# Reading a nanobody interface on a DUF1844 protein

The target is a DUF1844 domain-containing protein from the PVC group of bacteria, and the binder is a nanobody. All structures and binding effects here are computed; no design has been made or tested.

Target sequence: MPEASFSFFVTTLAMQATIALGDVPEPQTNKSQENLPQAKFIVDTLGMLQEKTKGNLTQEEAALIEGVLYELRMSYVQKTGGKK

Starting nanobody: QVQLQESGGGLVQAGGSLRLSCTTSGLIFSIKYLSWFRQAPGEEREFVGAIDRKGGITDYADSVKGRFTISRDNAKNTFYLQMNSLKTEDTAVYYCAALERLSPTGWEYKRYWGQGTQVTVSS

The two are predicted to dock like this:
């Protein structure tokens, strides 16, 4: 059982975003499907969390949320052809 | 064991241009994303832009969009930040950074930083 932590919460959101991006199949259906508005909402939520926690993260926590945001934003840009 | 070395910083007049270079060594194939950050005195380190391994996907902070361009020369293990139309607000220490994802199935990362290069934009 993972402990409640910033890292666990961020990785949970990251997984939901990768499903919404269509990069990972939905576990219940085993199908990949894009929901780009949901993906953007999750990515924006992670961005808000990063801003709200600025200056209060361990080095590992900061690297995690930065890495997650970086990868999700790059995938989102690729899926939208650079729009939004 | 990843090493990053910036070069190309210096003093430039507002409206001018400058190109920064970052040479990478070590575990370069395990690093999929390379980025530039900057830090002005008394401020937090700020994301500037990033480029993927293949060089086909870039992203930029709104404050530099349209003025800065990131490119990569895979043959030389070097990536660049071309800075045009420089403003005094761009004055900062510029860092190249790499973020290695340690597991293909997990969300674990290791960050590598260069030592930074000073860019000073005078009016």
């Amino acid at each position: 059982m993972p402990e409640a932590s910033f890292s666990f919460f961020v990785t949970t959101l990251a997984m939901q975003a990768t499903i919404a991006l269509g990069d990972v199949p939905e576990p219940q259906t085993n199908k990949s499907q894009e929901n780009l508005p949901q993906a953007k909402f999750i990515v924006d939520t992670l961005g808000m969390l990063q801003e709200k926690t600025k200056g209060n993260l361990t080095q590992e926590e900061a690297a995690l949320i930065e890495g997650v945001l970086y990868e999700l934003r790059m995938s989102y840009v690729q899926k939208t052809g650079g729009k939004k | 064991q990843v090493q990053l070395q910036e070069s190309g910083g210096g003093l430039v007049q507002a409206g001018g241009s400058l190109r920064l270079s970052c040479t990478t060594s070590g575990l370069i194939f395990s690093i999929k994303y390379l980025s530039w950050f900057r830090q002005a005195p008394g401020e937090e380190r700020e994301f500037v832009g990033a480029i993927d391994r293949k060089g086909g996907i870039t992203d930029y902070a709104d404050s530099v969009k349209g003025r800065f361009t990131i490119s990569r020369d895979n043959a030389k293990n070097t990536f660049y930040l071309q800075m045009n139309s420089l403003k005094t607000e761009d004055t900062a220490v510029y860092y190249c950074a790499a973020l290695e994802r340690l597991s293909p199935t997990g969300w674990e990362y290791k960050r590598y930083w260069g030592q930074g290069t000073q860019v000073t934009v005078s009016s």

Numbering runs sequentially along each chain, without an antibody numbering scheme.

The starting nanobody sits mainly against target helices. In CDR3, Trp107 lies across the target's Thr11, Ala14, Thr18 and Val68, while Tyr109 covers target Leu64, Gly67 and Glu71. Binder Arg101 and Arg111 form salt bridges with target Glu71 and Glu66, respectively. Tyr33 in CDR1 and Ala50 in CDR2 meet the target's Tyr70, and Ile57 in CDR2 reaches its Met74 and Gln78. Each round mutates the current lead, the best design so far.

## Round 1: G106P

Binder Gly106, in CDR3, makes no lasting contact with the target. With G106P, predicted affinity falls below that of the starting design. No reliable bound structure emerges. Proline restricts the backbone, so it may disturb the placement of neighboring Trp107.

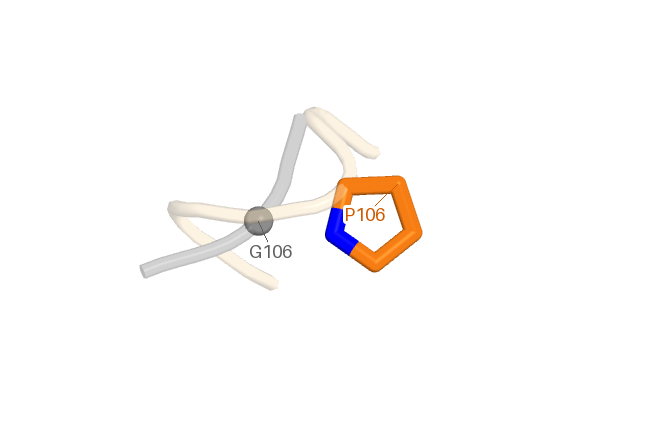
G106P, with no target residue near enough to draw; close-ups show old side chains in gray, new ones in orange and target residues in blue. The close-ups each come from a single predicted structure, whose polar contacts are dashed; the description keeps to bonds found in a majority of the models.

## Round 2: W107Y and Y109S

These CDR3 mutations replace the tryptophan over target Thr11, Ala14, Thr18 and Val68 and the tyrosine that hydrogen-bonds to target Glu71. Adding them should make binding weaker. The complex cannot be modelled with confidence. Both side chains shrink, probably leaving helix surface uncovered, but their effects cannot be separated.

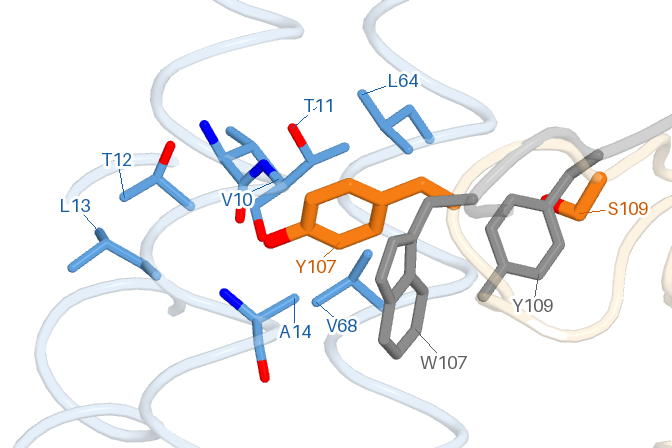
W107Y and Y109S overlaid on the earlier pose, with target residues including Thr11, Ala14, Leu64 and Val68.

## Round 3: Y109A

This time binder Tyr109 changes alone, giving up the ring that lies on target Leu64, Gly67 and Glu71. In the model, Y109A appears to impair binding. The binder's position becomes uncertain. Glycine leaves an open patch on a helix, and alanine is probably too short to cover the one at target Gly67.

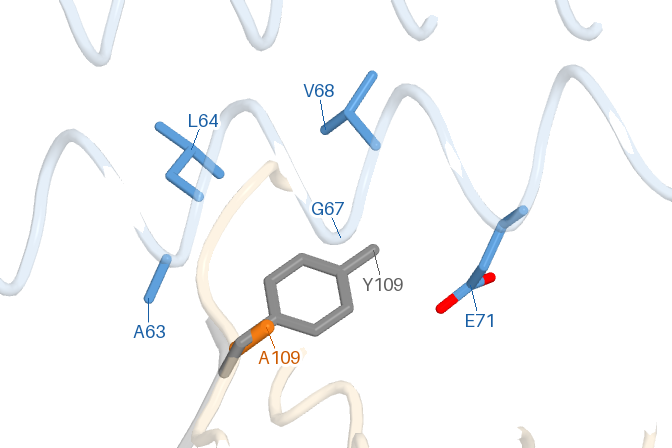
Y109A overlaid on the earlier pose, near target Leu64, Gly67 and Glu71.

## Round 4: I51Y and W107L

Binder Ile51, in CDR2, hydrogen-bonds through its backbone to target Tyr70, while Trp107 spans the patch around target Ala14 and Val68. This variant is predicted to perform worse than the current lead. It has no dependable pose. Leucine may cover too little surface, or the new tyrosine may crowd CDR2.

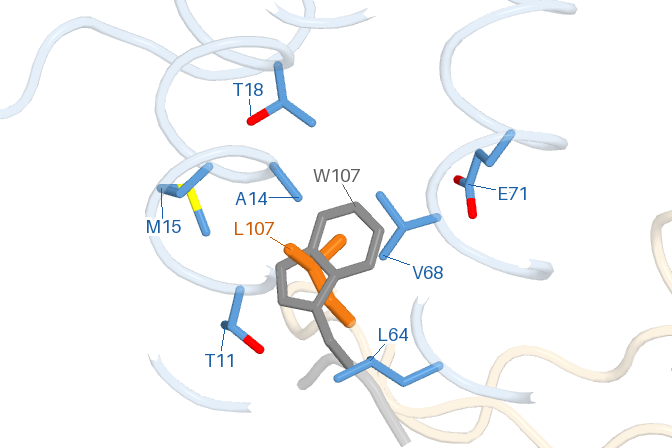
W107L with target residues including Thr11, Ala14, Thr18 and Val68.

## Round 5: I57V and Y109S

I57V trims the binder side chain touching target Met74 and Gln78, and Y109S removes the ring over target Gly67. Grafting them onto the current lead is expected to loosen its grip. The docking is again unresolved. Given round 3, losing the ring could be explanation enough, so the valine's effect remains unknown.

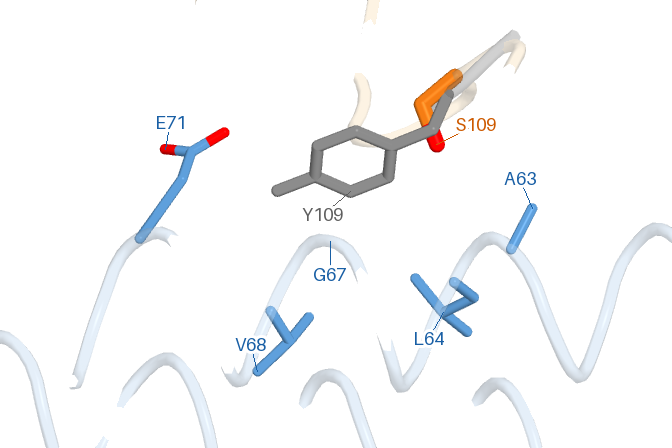
Y109S overlaid on the earlier pose, beside target Leu64, Gly67 and Glu71.

## Round 6: G55S and E108K

Neither binder Gly55 in CDR2 nor Glu108 in CDR3 touches the target consistently. With G55S and E108K, predicted affinity improves greatly, and this variant becomes the current lead.

The new residues make no stable contacts either, but the interface shifts. Binder Glu44 gains a salt bridge to target Lys54, Phe47 settles against target Tyr70, and Leu99 meets target Ala63. The binder loses Ile51's backbone hydrogen bond and Tyr109's packing against target Glu71, though that tyrosine keeps its hydrogen bond. Lysine may suit a site rich in glutamates, and serine may steady CDR2, but neither mutation can be credited alone.

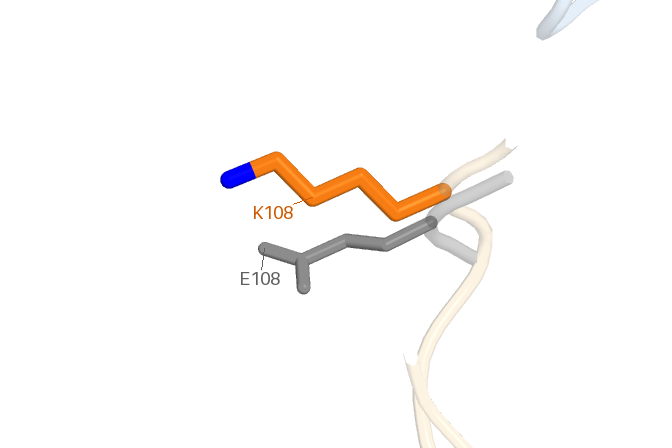
E108K, with no target residue close enough to be shown.

## Round 7: R111K

Binder Arg111, in CDR3, rests against target Glu66 and forms a salt bridge with it. Adding R111K to the current lead should make binding much weaker. No trustworthy pose is found. Lysine keeps the positive charge, so the original contacts do not readily explain a loss this large.

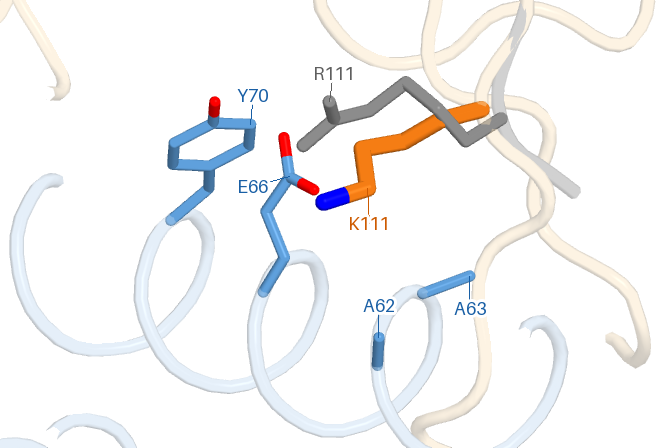
R111K overlaid on the earlier pose, near target Ala62, Ala63, Glu66 and Tyr70.

## Round 8: S35D and Y109N

In the current lead, Ser35 of CDR1 hydrogen-bonds to target Tyr70, and Tyr109 covers target Ala63, Leu64 and Gly67 while bonding to Glu71. Together, the mutations appear to impair modelled binding severely. The binder finds no convincing placement. Aspartate may bring an unwelcome charge near target Glu66, and asparagine lacks a ring; either could be responsible.

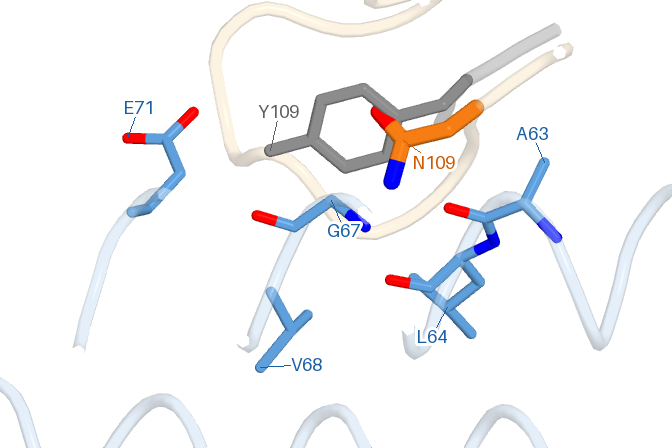
Y109N overlaid on the earlier pose, with target Ala63, Leu64, Gly67 and Glu71.

## Round 9: W107F

Binder Trp107 now touches target Thr11, Ala14, Thr18, Val68 and Glu71. The W107F variant is predicted to perform worse than the current lead.

Phenylalanine reaches only Ala14 and Val68. Elsewhere, binder Asp59 trades contact with target Met74 for a salt bridge to Lys84, and Tyr109 packs against target Glu71 again, while binder Glu44 loses its salt bridge. The smaller ring seems unable to span the broad patch that tryptophan covers.

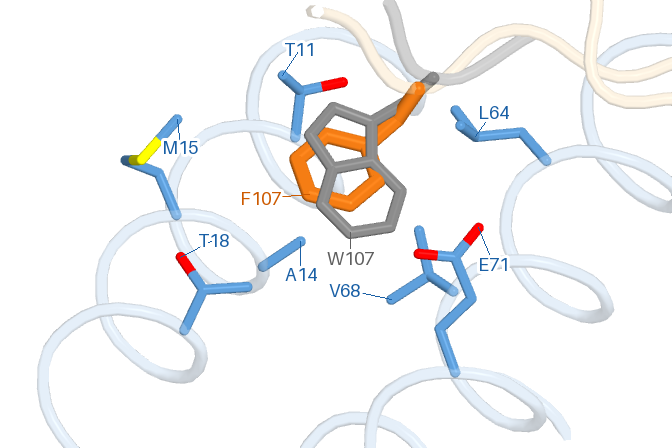
W107F beside target Thr11, Ala14, Thr18, Val68 and Glu71.

## Round 10: Y109M

Methionine replaces the binder tyrosine that lies over target Ala63, Leu64 and Gly67 and bonds to Glu71. Grafting Y109M onto the current lead is expected to loosen its grip sharply. The predicted arrangement is unreliable. Greasy bulk alone seems insufficient, perhaps because a flexible chain cannot lie against the helix as a flat ring does.

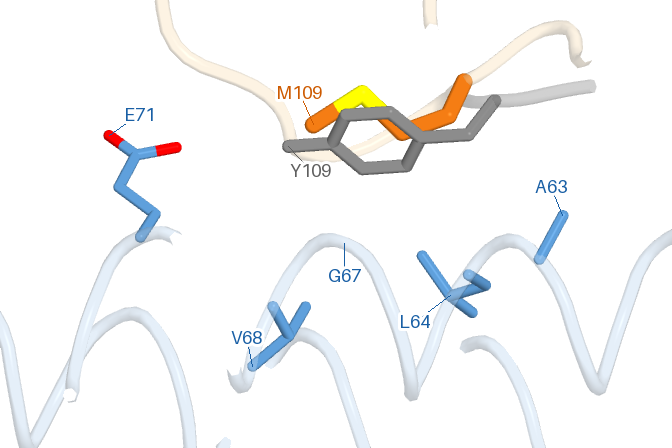
Y109M with target Ala63, Leu64, Gly67, Val68 and Glu71.

## Round 11: K32R and I57G

Binder Lys32, in CDR1, only grazes target Glu71, whereas Ile57 sits against target Met74 and Gln78. With K32R and I57G, predicted affinity drops far below the current lead's. No clear binding mode remains. Glycine removes a hydrophobic contact and may loosen CDR2, although the arginine could also contribute.

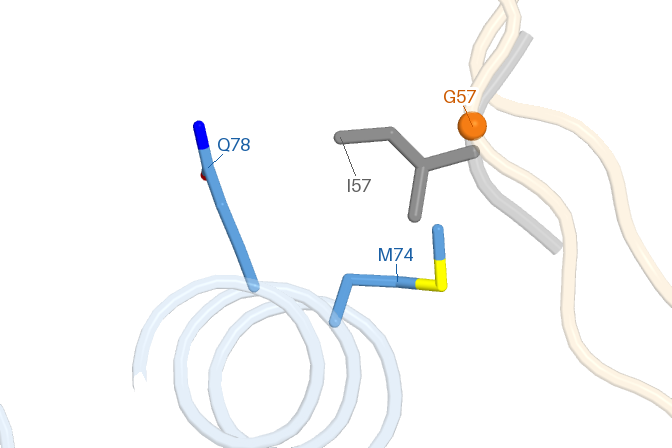
I57G next to target Met74 and Gln78.

## Round 12: T58W and L99T

Binder Thr58, in CDR2, brushes target Met74, and Leu99, in CDR3, nestles against target Ala63, Glu66 and Tyr70. Adding these mutations should make binding much weaker. The model cannot place the binder securely. Threonine may underfill the leucine's space, or tryptophan may be too bulky at position 58.

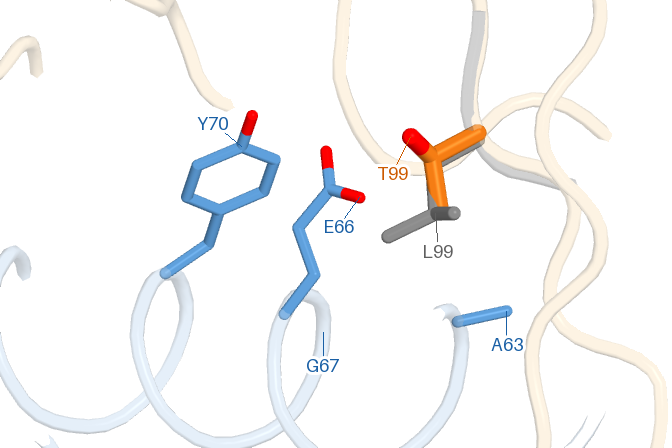
L99T overlaid on the earlier pose, among target Ala63, Glu66, Gly67 and Tyr70.

## Round 13: Y109F

Y109F removes the hydroxyl from binder Tyr109, which hydrogen-bonds to target Glu71 and covers Ala63, Leu64 and Gly67. The mutation appears to improve modelled binding, and the variant becomes the current lead.

Phe109 stays on target Ala63 and Gly67, without the hydrogen bond or the Leu64 contact. Alongside the alanine and methionine results, this suggests that the ring is what matters. Burying a hydroxyl means stripping away its water, a cost the hydrogen bond may not have repaid.

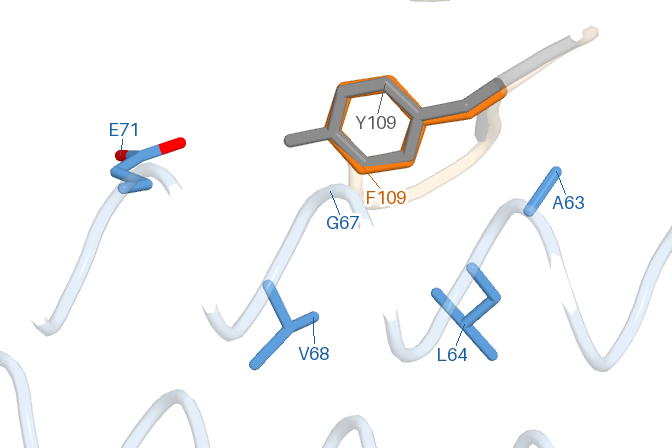
Y109F with target Ala63, Leu64, Gly67 and Glu71.

## Round 14: S35Y

Binder Ser35 now makes only glancing contact with target Glu66 and Tyr70. The S35Y variant is predicted to perform far worse than the current lead. It yields no credible complex. A light contact need not mean spare room, and tyrosine probably crowds this spot.

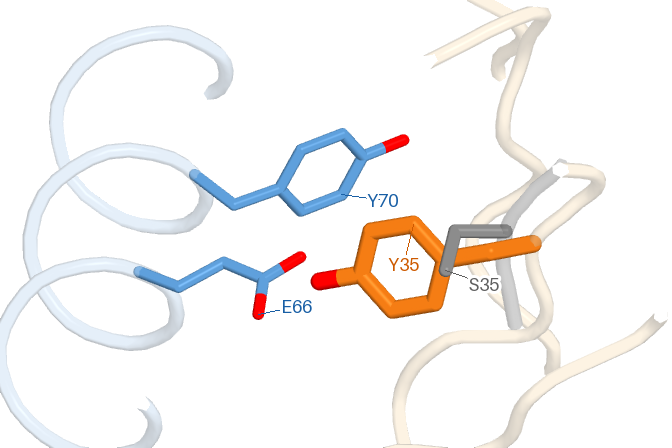
S35Y near target Glu66 and Tyr70.

## Round 15: T58I

T58I makes a binder position that skims target Met74 more hydrophobic. Grafting it onto the current lead is expected to leave the grip about the same, so it is not carried forward. Ile58 holds no lasting target contact, although binder Arg111 gains a hydrogen bond to the backbone of target Ala62. Position 58 seems to contribute little directly.

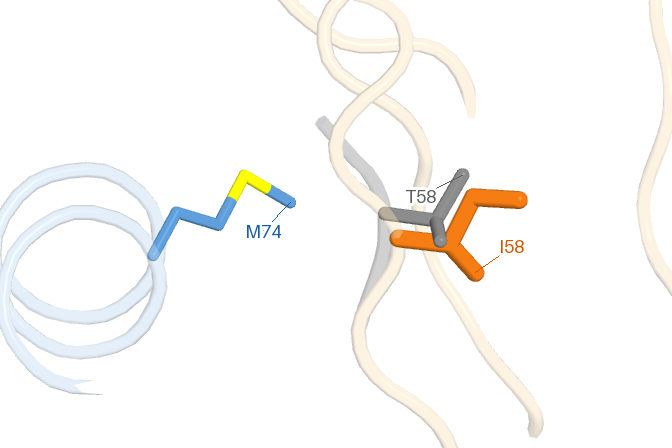
T58I beside target Met74.

## Round 16: R111K

R111K returns, now in a binder carrying Phe109, where Arg111 still forms a salt bridge with target Glu66. Predicted affinity improves, and this variant becomes the current lead.

Lys111 keeps the salt bridge and also packs against Glu66. The only difference from the round 7 variant is Y109F, so the preference at position 111 appears to depend on position 109. Phenylalanine may let CDR3 settle in a way that suits lysine, though the contacts do not establish this.

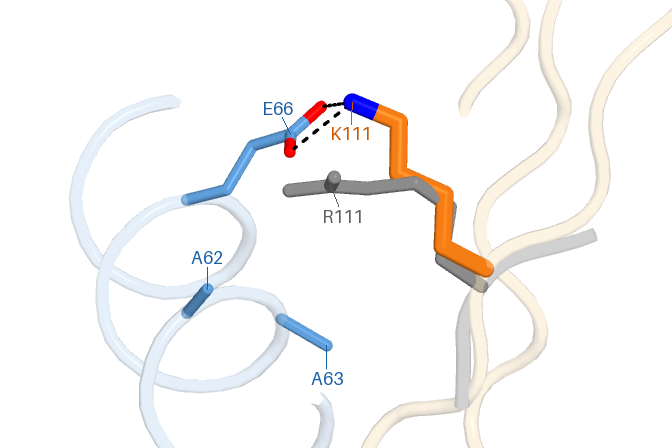
R111K with target Ala62, Ala63 and Glu66.

## Round 17: F109P

Proline replaces binder Phe109, whose ring rests on target Ala63 and Gly67. In the model, F109P appears to impair binding severely. No well-defined pose survives. Proline removes the aromatic face and constrains the backbone, and both probably harm the fit.

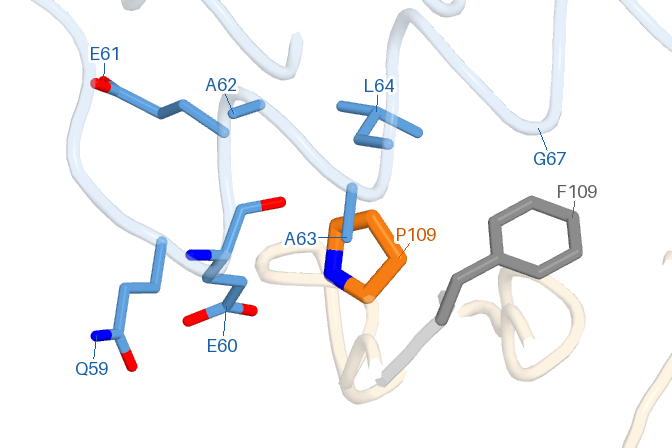
F109P overlaid on the earlier pose, with target residues including Ala63, Leu64 and Gly67.

## What the target wants from a binder

The best design comes from round 16 and carries G55S, E108K, Y109F and R111K. Its interface is confidently modelled, and it is predicted to bind far better than the starting nanobody.

Final sequence: QVQLQESGGGLVQAGGSLRLSCTTSGLIFSIKYLSWFRQAPGEEREFVGAIDRKSGITDYADSVKGRFTISRDNAKNTFYLQMNSLKTEDTAVYYCAALERLSPTGWKFKKYWGQGTQVTVSS

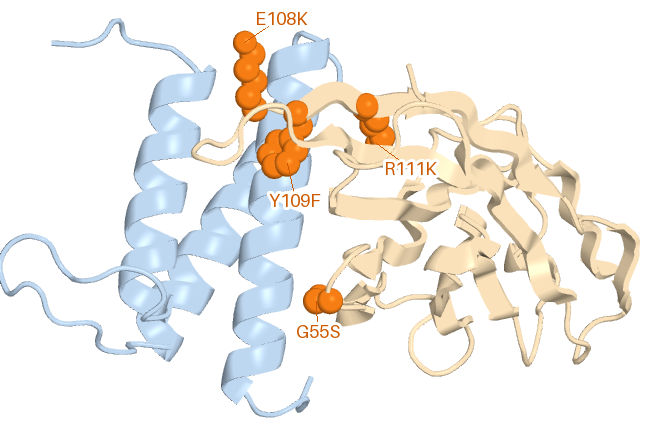
The final complex, with the target in pale blue, the binder in pale orange and side chains that differ from the start as orange spheres.

The predictions favor aromatic side chains in CDR3. Binder position 107 prefers tryptophan, which in the final design spans target Thr11, Ala14, Met15, Thr18, Leu64 and Val68 and hydrogen-bonds to Glu71. Position 109 prefers a flat ring over target Ala63 and Gly67, with phenylalanine ahead of tyrosine.

Around these, binder Tyr33, Phe47, Ala50 and Leu99 surround target Tyr70, and Ile57 covers target Met74 and Gln78, although none was varied alone. Opposite charges complete the interface: binder Arg101 pairs with target Glu71, Lys111 with target Glu66, and Glu44 with target Lys54. Lysine at 111 is favored alongside Phe109 but not Tyr109, and Ser55 and Lys108 are supported as a pair.

The predictions argue against a smaller side chain at 107, a nonaromatic one at 109, proline at 106 and bulk at 35.